User: The target is a PepSY domain-containing protein from Phyllobacteriaceae.

Target sequence: MKNKAVYLALSAALVSGSAYALDLVPGTQLGTGLAAISGELSESGFEITRYDRNAGMIEVYAVKGDVRHEVHIDPATGKITRVESTTRRGPSPLPGASEEQVRAMLADQGYEIMTFERERRKIEVYAKKDGRLWEIKVHPGTGEVLSVEAEG

Starting minibinder: MFSDEQRRMIDAFLEQVDPNTSITGAVAEFAAHVEANPDGLSRPLTEDELDEMLFELLRALGLDVTDRQ

The predicted pose of the binder on its target:
């Protein structure tokens, strides 16, 4: 009872997962206002962490998993014009506090981490706690919390 | 500024929202509810009016928001 056709059919079904992902790239239609933008992002599992607007540009900061996206949208067309993504923490150019240690320390304090960004001078974390969004700056060498600011 | 009806809708939603709920999902749900089934609104909201209410919801729920003219 060996049937290669069954395996091929199952493999084809597994490919459909990638068709569900919203592609955050220039040219993608996202929306001209919060109703469409939040709907599209919510359906794809993104969480908005910052929303800036003016007459010429909408800037949306959204996270999914460990990836943070800065998305620029033309308010007249609703199309993405630029995306900057921090797709993961790359190798640190300096030895320092591990991402796992910082995430664990913040989780122990009740934070639900949205983004984790390692920079030369700071680790910048956006996290949710007590129904609020927080910006937390962490020393990249020691893992000590440098500041905590309520966002919004 | 918001009309009395608009403010009532915003305040009612903010009283019901679970503080641990996805903010983006909650705002999207509010928008879909308003657009699909006006709850006794005297007239449909304009696109701009809805956008202002959603912006206020984001701000009230603690998101970092900026409006520059």
């Amino acid at each position: 009872m060996k049937n290669k056709a069954v395996y091929l059919a199952l493999s084809a079904a597994l490919v459909s997962g990638s068709a569900y992902a919203l592609d955050l790239v220039p040219g993608t239609q996202l929306g001209t206002g919060l109703a469409a933008i939040s709907g599209e992002l919510s359906e794809s599992g993104f969480e908005i962490t910052r929303y800036d607007r003016n007459a010429g540009m909408i800037e949306v900061y959204a996270v999914k998993g460990d990836v943070r996206h800065e998305v620029h949208i033309d308010p007249a067309t609703g199309k993405i014009t630029r995306v900057e993504s921090t797709t993961r923490r790359g190798p640190s150019p300096l030895p320092g506090a591990s991402e796992e240690q910082v995430r664990a320390m913040l989780a122990d304090q009740g934070y639900e981490i949205m983004t984790f960004e390692r920079e030369r001078r700071k680790i910048e974390v956006y996290a949710k706690k007590d129904g609020r969004l927080w910006e937390i700056k962490v020393h990249p060498g020691t893992g000590e919390v440098l500041s905590v600011e309520a966002e919004g | 500024m918001f009309s009395d009806e608009q403010r009532r809708m915003i305040d009612a939603f903010l009283e019901q929202v679970d503080p641990n709920t996805s903010i983006t999902g909650a705002v999207a749900e509010f928008a879909a509810h308003v657009e699909a089934n006006p709850d006794g609104l005297s007239r449909p909201l304009t696109e701009d009016e809805l956008d202002e209410m959603l912006f206020e919801l984001l701000r009230a729920l603690g998101l970092d928001v900026t409006d520059r003219q």

All structures and binding effects here are computed estimates that only experiments could confirm.

What happens with Glu52Trp and Asp67Trp together? Both original binder residues form salt bridges with target Arg53.

Expert: The pair underperforms the starting design in silico, so the start remains the reference. The pose shifts, and Trp67 rests against Arg53, while Trp52 finds no lasting partner. Losing the charge pairing probably hurts, though the edits cannot be judged separately.

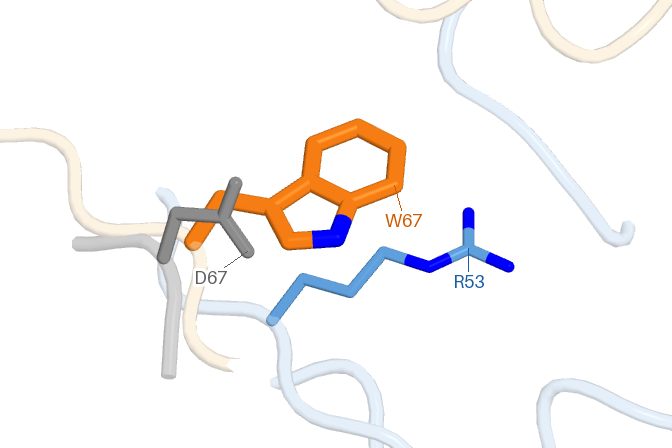
Asp67Trp beside target Arg53, with the old binder overlaid on the new pose, the old side chain gray, the new one orange and target residues blue. Dashes in these pictures mark polar contacts in a single prediction; the text counts only contacts that most of the models share.

User: What about Pro19Lys, in a binder loop with no stable target contact?

Expert: It is a predicted loss. Lys19 also stays unengaged, while the binder's Leu58 loses contact with target Tyr51 and its Asp67 no longer nestles against target Arg53. Why a change at this position does that is unclear.

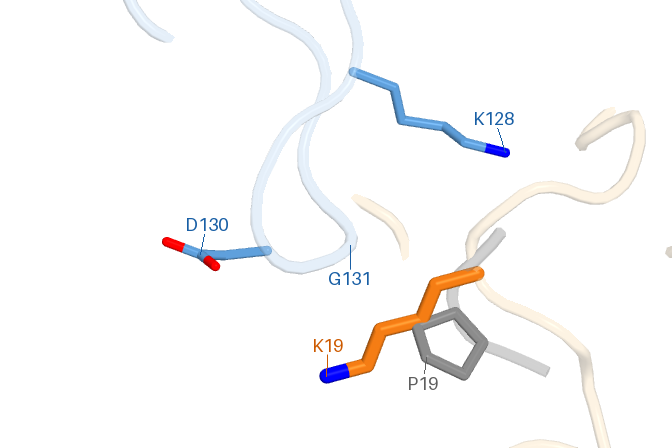
Pro19Lys with target Lys128, Asp130 and Gly131.

User: The binder's loop residue Leu63 lies against target Ile48 and Thr49. How does Leu63Asn fare?

Expert: The modelled interaction gets weaker. Asn63 hydrogen-bonds to the Ile48 backbone, but the pose moves and binder Phe55 parts from target Leu34 and Arg53. A polar bond seems a poor trade for leucine's nonpolar contact with this strand.

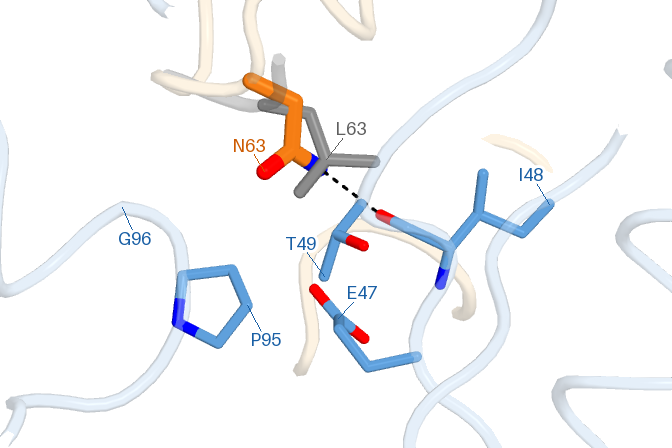
Leu63Asn with target Glu47, Ile48, Thr49, Pro95 and Gly96, the old binder overlaid on the new pose.

User: And Ser22Asn? That binder serine hydrogen-bonds to target Glu47.

Expert: This variant is inferior by the score. Asn22 only grazes target Phe46 and Glu47, and in the shifted pose the binder's Ile23 and Thr24 also lose their hydrogen bonds to Glu47. Serine's short hydroxyl probably suits this cluster of bonds at the start of the binder's second helix.

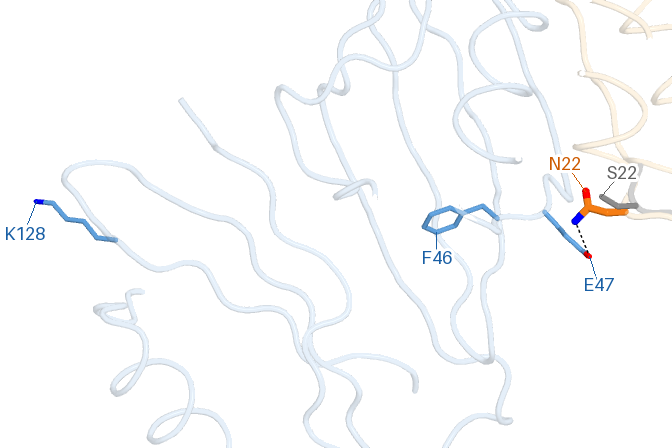
Ser22Asn with target Phe46, Glu47 and Lys128.

User: Binder Thr66 pairs its backbone with target Tyr51 and Arg53, and both touches and hydrogen-bonds to Asp52. What does Thr66Ser do?

Expert: It brings a large predicted gain and becomes the reference. Ser66 keeps those hydrogen bonds, giving up only the snug contact with Asp52. The pose adjusts, and binder Asp64 no longer sits close to the like charge of Asp52. Removing the methyl group may let the paired strands settle more comfortably.

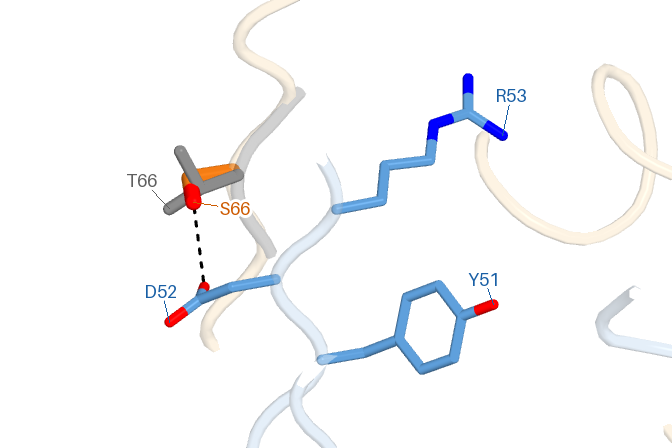
Thr66Ser with target Tyr51, Asp52 and Arg53, the old binder overlaid on the new pose.

User: With Ser66 in place, what about Leu54Pro? This leucine in the binder's third helix leans on target Leu34 and Ala35.

Expert: It is predicted to destabilize the complex severely, and no reliable binding pose emerges. Proline lacks the backbone NH that a helix needs, so it likely distorts the helix while also removing leucine's hydrophobic contact.

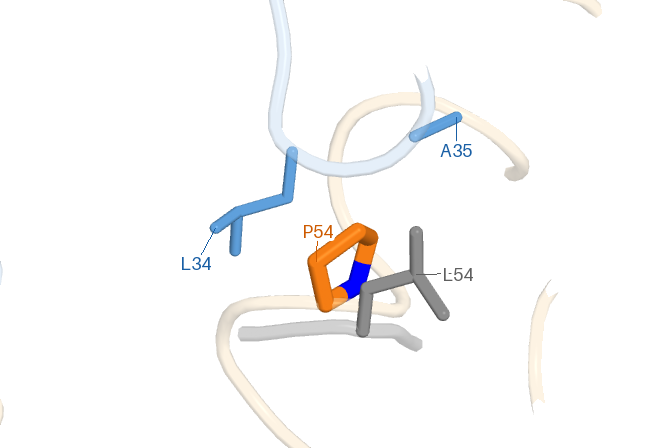
Leu54Pro with target Leu34 and Ala35, the variant overlaid on the earlier design's pose.

User: How does Glu52Lys compare, given the binder glutamate's salt bridge to target Arg53?

Expert: It underperforms the reference in silico. Lys52 holds no target contact, and the binder's Phe55 and Asp67 lose hold of Arg53 too. A positive charge near that arginine is probably unwelcome, and, like the earlier tryptophan, lysine cannot replace the salt bridge.

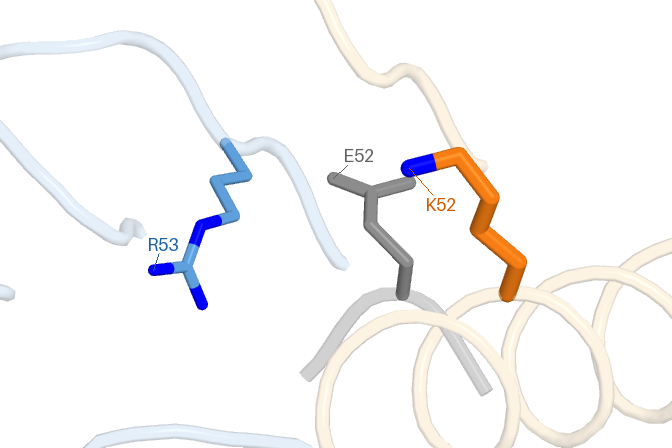
Glu52Lys with target Arg53.

User: Does Asn37Leu matter, at a binder loop position with no lasting target contact?

Expert: The score is essentially unchanged, so the reference stays. Leu37 is also unengaged. The pose shifts, with binder Ile23 settling against target Ile48 and Arg50 while backbone bonds to target Glu47 disappear, and these changes apparently balance.

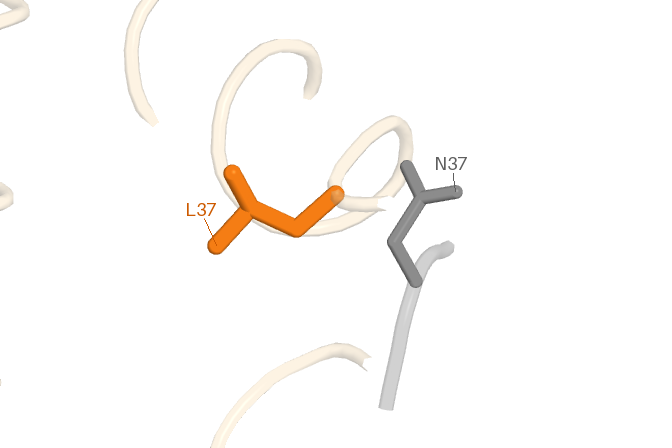
Asn37Leu, the old binder overlaid on the new pose, with no target residue near enough to draw.

User: Binder Arg68 shares a backbone hydrogen bond with target Arg53. What comes of Arg68Phe?

Expert: The result is a predicted loss. Phe68 keeps the bond and adds contact with target Asp52, Arg53 and Asn54. Those additions don't explain the decline, though an aromatic ring may be ill suited to such polar surroundings.

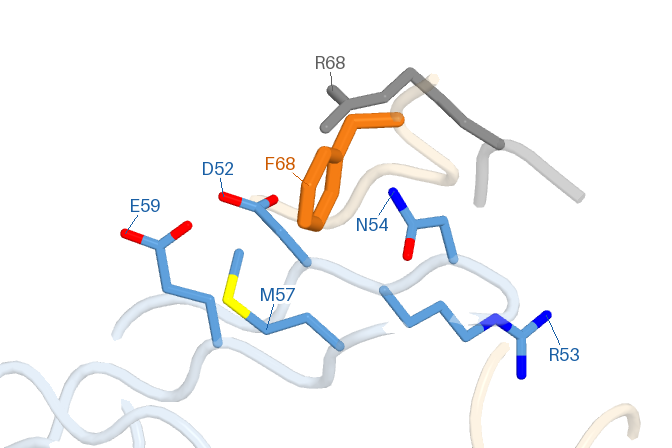
Arg68Phe with target Asp52, Arg53, Asn54, Met57 and Glu59.

User: What about Asp64Trp? The binder's aspartate lies against target Arg50, forms a salt bridge with it, and pairs backbones with Tyr51.

Expert: It comes out about level in silico and is not kept. The pose shifts and the salt bridge goes, but Trp64 retains the Arg50 contact and the backbone bond, which suggests that the charge is dispensable.

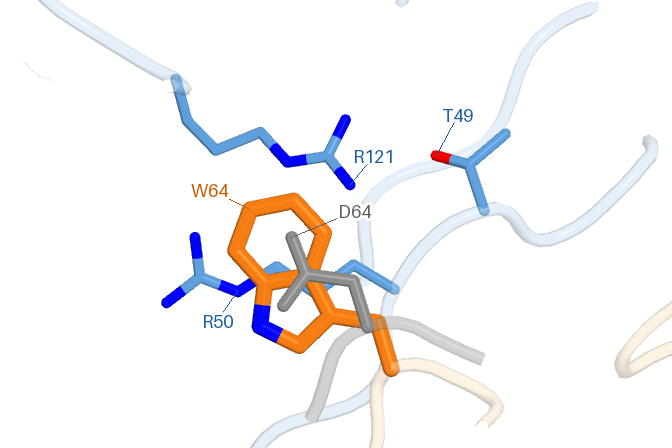
Asp64Trp with target Thr49, Arg50 and Arg121.

User: Ala31, in the binder's second helix, touches target Ala35. How does Ala31Lys do?

Expert: It is superior by the score and becomes the reference. Lys31 hydrogen-bonds to the Ala35 backbone. The pose shifts too, bringing binder Ile23 against target Ile48 and Arg50, and binder Val27 against target Ser38. Asp64Trp produces the same rearrangement without a gain, so lysine's reach to the backbone is the likelier cause.

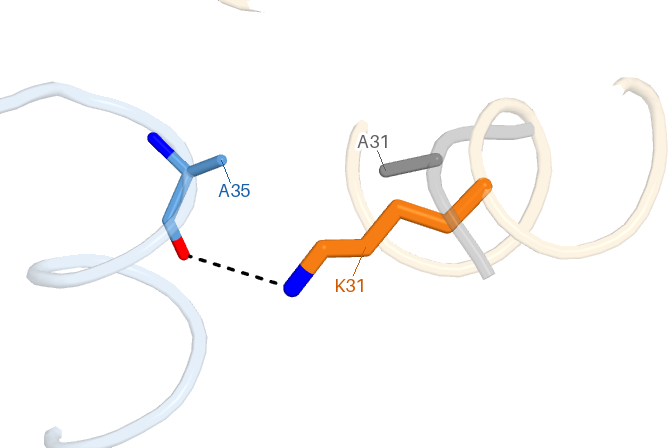
Ala31Lys with target Ala35, the old binder overlaid on the new pose.

User: In this reference, binder Pro19 just brushes target Arg120. What does Pro19Asn change?

Expert: The modelled interaction is about as strong as before, and the edit is dropped. Asn19 has no stable target contact. Proline itself thus seems unnecessary, and the earlier loss may be particular to lysine or to that earlier design.

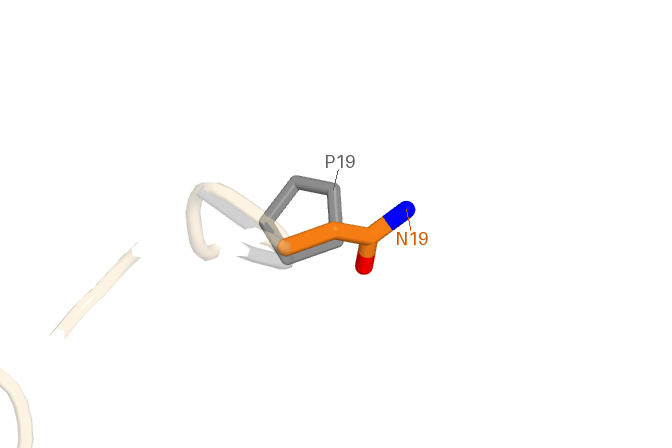
Pro19Asn, the old binder overlaid on the new pose, with no target residue in drawing range.

User: And Gly40Leu, where the binder's loop glycine makes no steady contact with the target?

Expert: There is no real predicted change, so the reference stands. Leu40 is likewise away from the target, presumably leaving its added bulk nothing to grip.

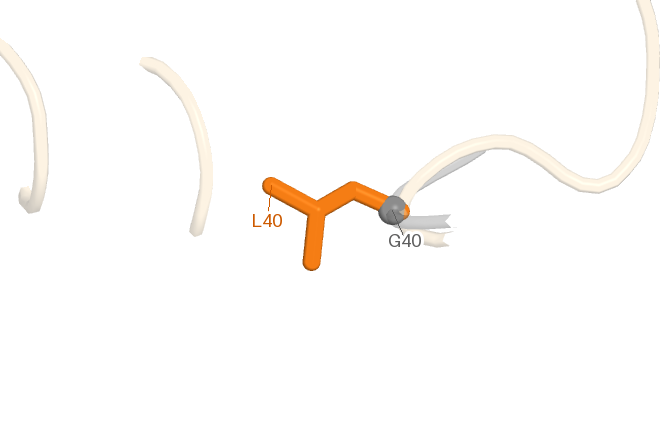
Gly40Leu, the old binder overlaid on the new pose, with no target residue close enough to show.

User: What about Phe55Ile with Arg68Asn? Binder Phe55 contacts target Leu34, Tyr51 and Arg53, while binder Arg68 bonds to the Arg53 backbone.

Expert: Together they are predicted to stabilize the complex, and both enter the reference. Ile55 keeps Leu34 and Tyr51 but releases Arg53, and Asn68 preserves the backbone bond. The binder's Asp67 and Gln69 now rest against Arg53, and its Asp64 regains the salt bridge to target Arg50, although its Glu52 loses the one to Arg53. Smaller side chains may let the binder's tail fit more closely, but neither edit can be credited alone.

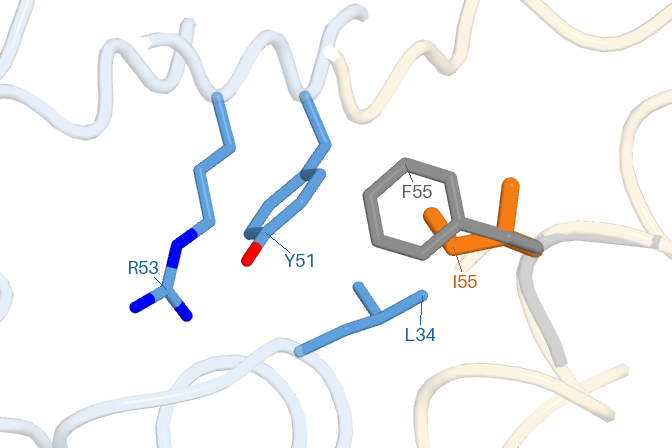
Phe55Ile with target Leu34, Tyr51 and Arg53.

User: Binder Asp64 now has its salt bridge and contact with target Arg50, plus the backbone bond to Tyr51. How does Asp64Asn fare?

Expert: It ties with the reference in silico, so aspartate stays. Asn64 keeps everything but the salt bridge. As with tryptophan, backbone pairing and contact with Arg50 appear to suffice.

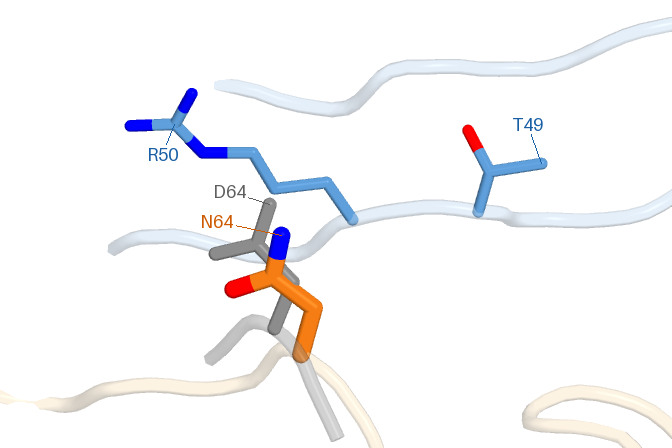
Asp64Asn with target Thr49 and Arg50.

User: What happens with Ser22Arg and Thr24Phe? Both binder hydroxyls hydrogen-bond to target Glu47, and Thr24 also fits against target Ser42, Glu47 and Ile48.

Expert: The modelled interaction gets much weaker. Arg22 forms a salt bridge with Glu47, but Phe24 loses threonine's hydrogen bond and its Ile48 contact. The pose shifts, and binder Ile55 leaves target Leu34. The site probably has too little room for this much bulk, though either edit could be responsible.

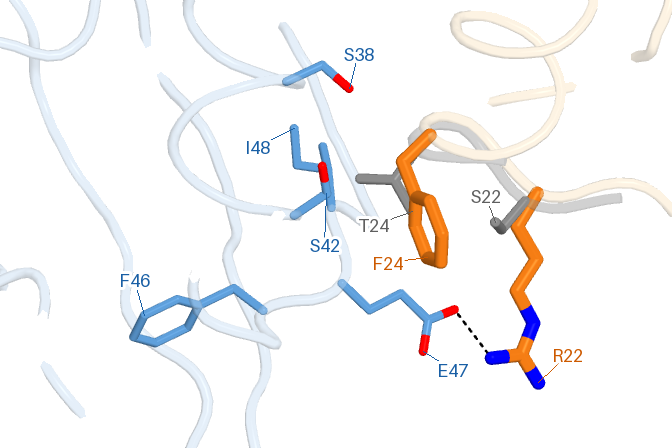
Thr24Phe and Ser22Arg with target Ser38, Ser42, Phe46, Glu47 and Ile48.

User: Which design is best overall, and what does this target want from a binder?

Expert: The best carries Ala31Lys, Phe55Ile, Thr66Ser and Arg68Asn. It is far superior to the start by the score, with a confidently predicted interface.

Final sequence: MFSDEQRRMIDAFLEQVDPNTSITGAVAEFKAHVEANPDGLSRPLTEDELDEMLIELLRALGLDVSDNQ

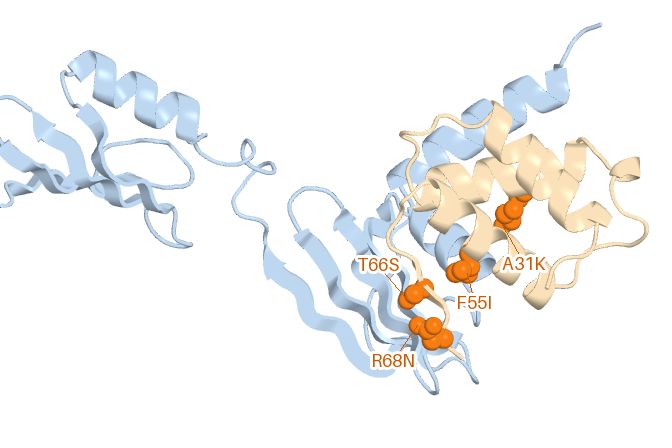
The whole final complex, with the target pale blue, the binder pale orange and side chains that differ from the start as orange spheres.

The predictions favor backbone pairing of binder positions 64, 66 and 68 with target Tyr51 and Arg53. Position 66 does best with serine, which bonds to target Asp52 without threonine's methyl. Position 64 tolerates varied side chains, while 68 accepts asparagine and fares worse with phenylalanine.

They also favor an intact binder helix presenting nonpolar Leu50, Leu54 and Ile55 to the patch formed by target Leu34, Ala35 and Tyr51, with binder Asp51 bonding to the backbone there. At target Glu47, they favor small hydroxyl side chains at binder positions 22 and 24. Lysine at 31 and leucine at 63 are preferred over the alternatives compared, although neither holds a steady contact in the final model.

The edits to avoid, by these predictions, are proline at binder position 54, combined bulk at 22 and 24, lysine at 19 or 52, and paired tryptophans in place of the acidic residues near target Arg53.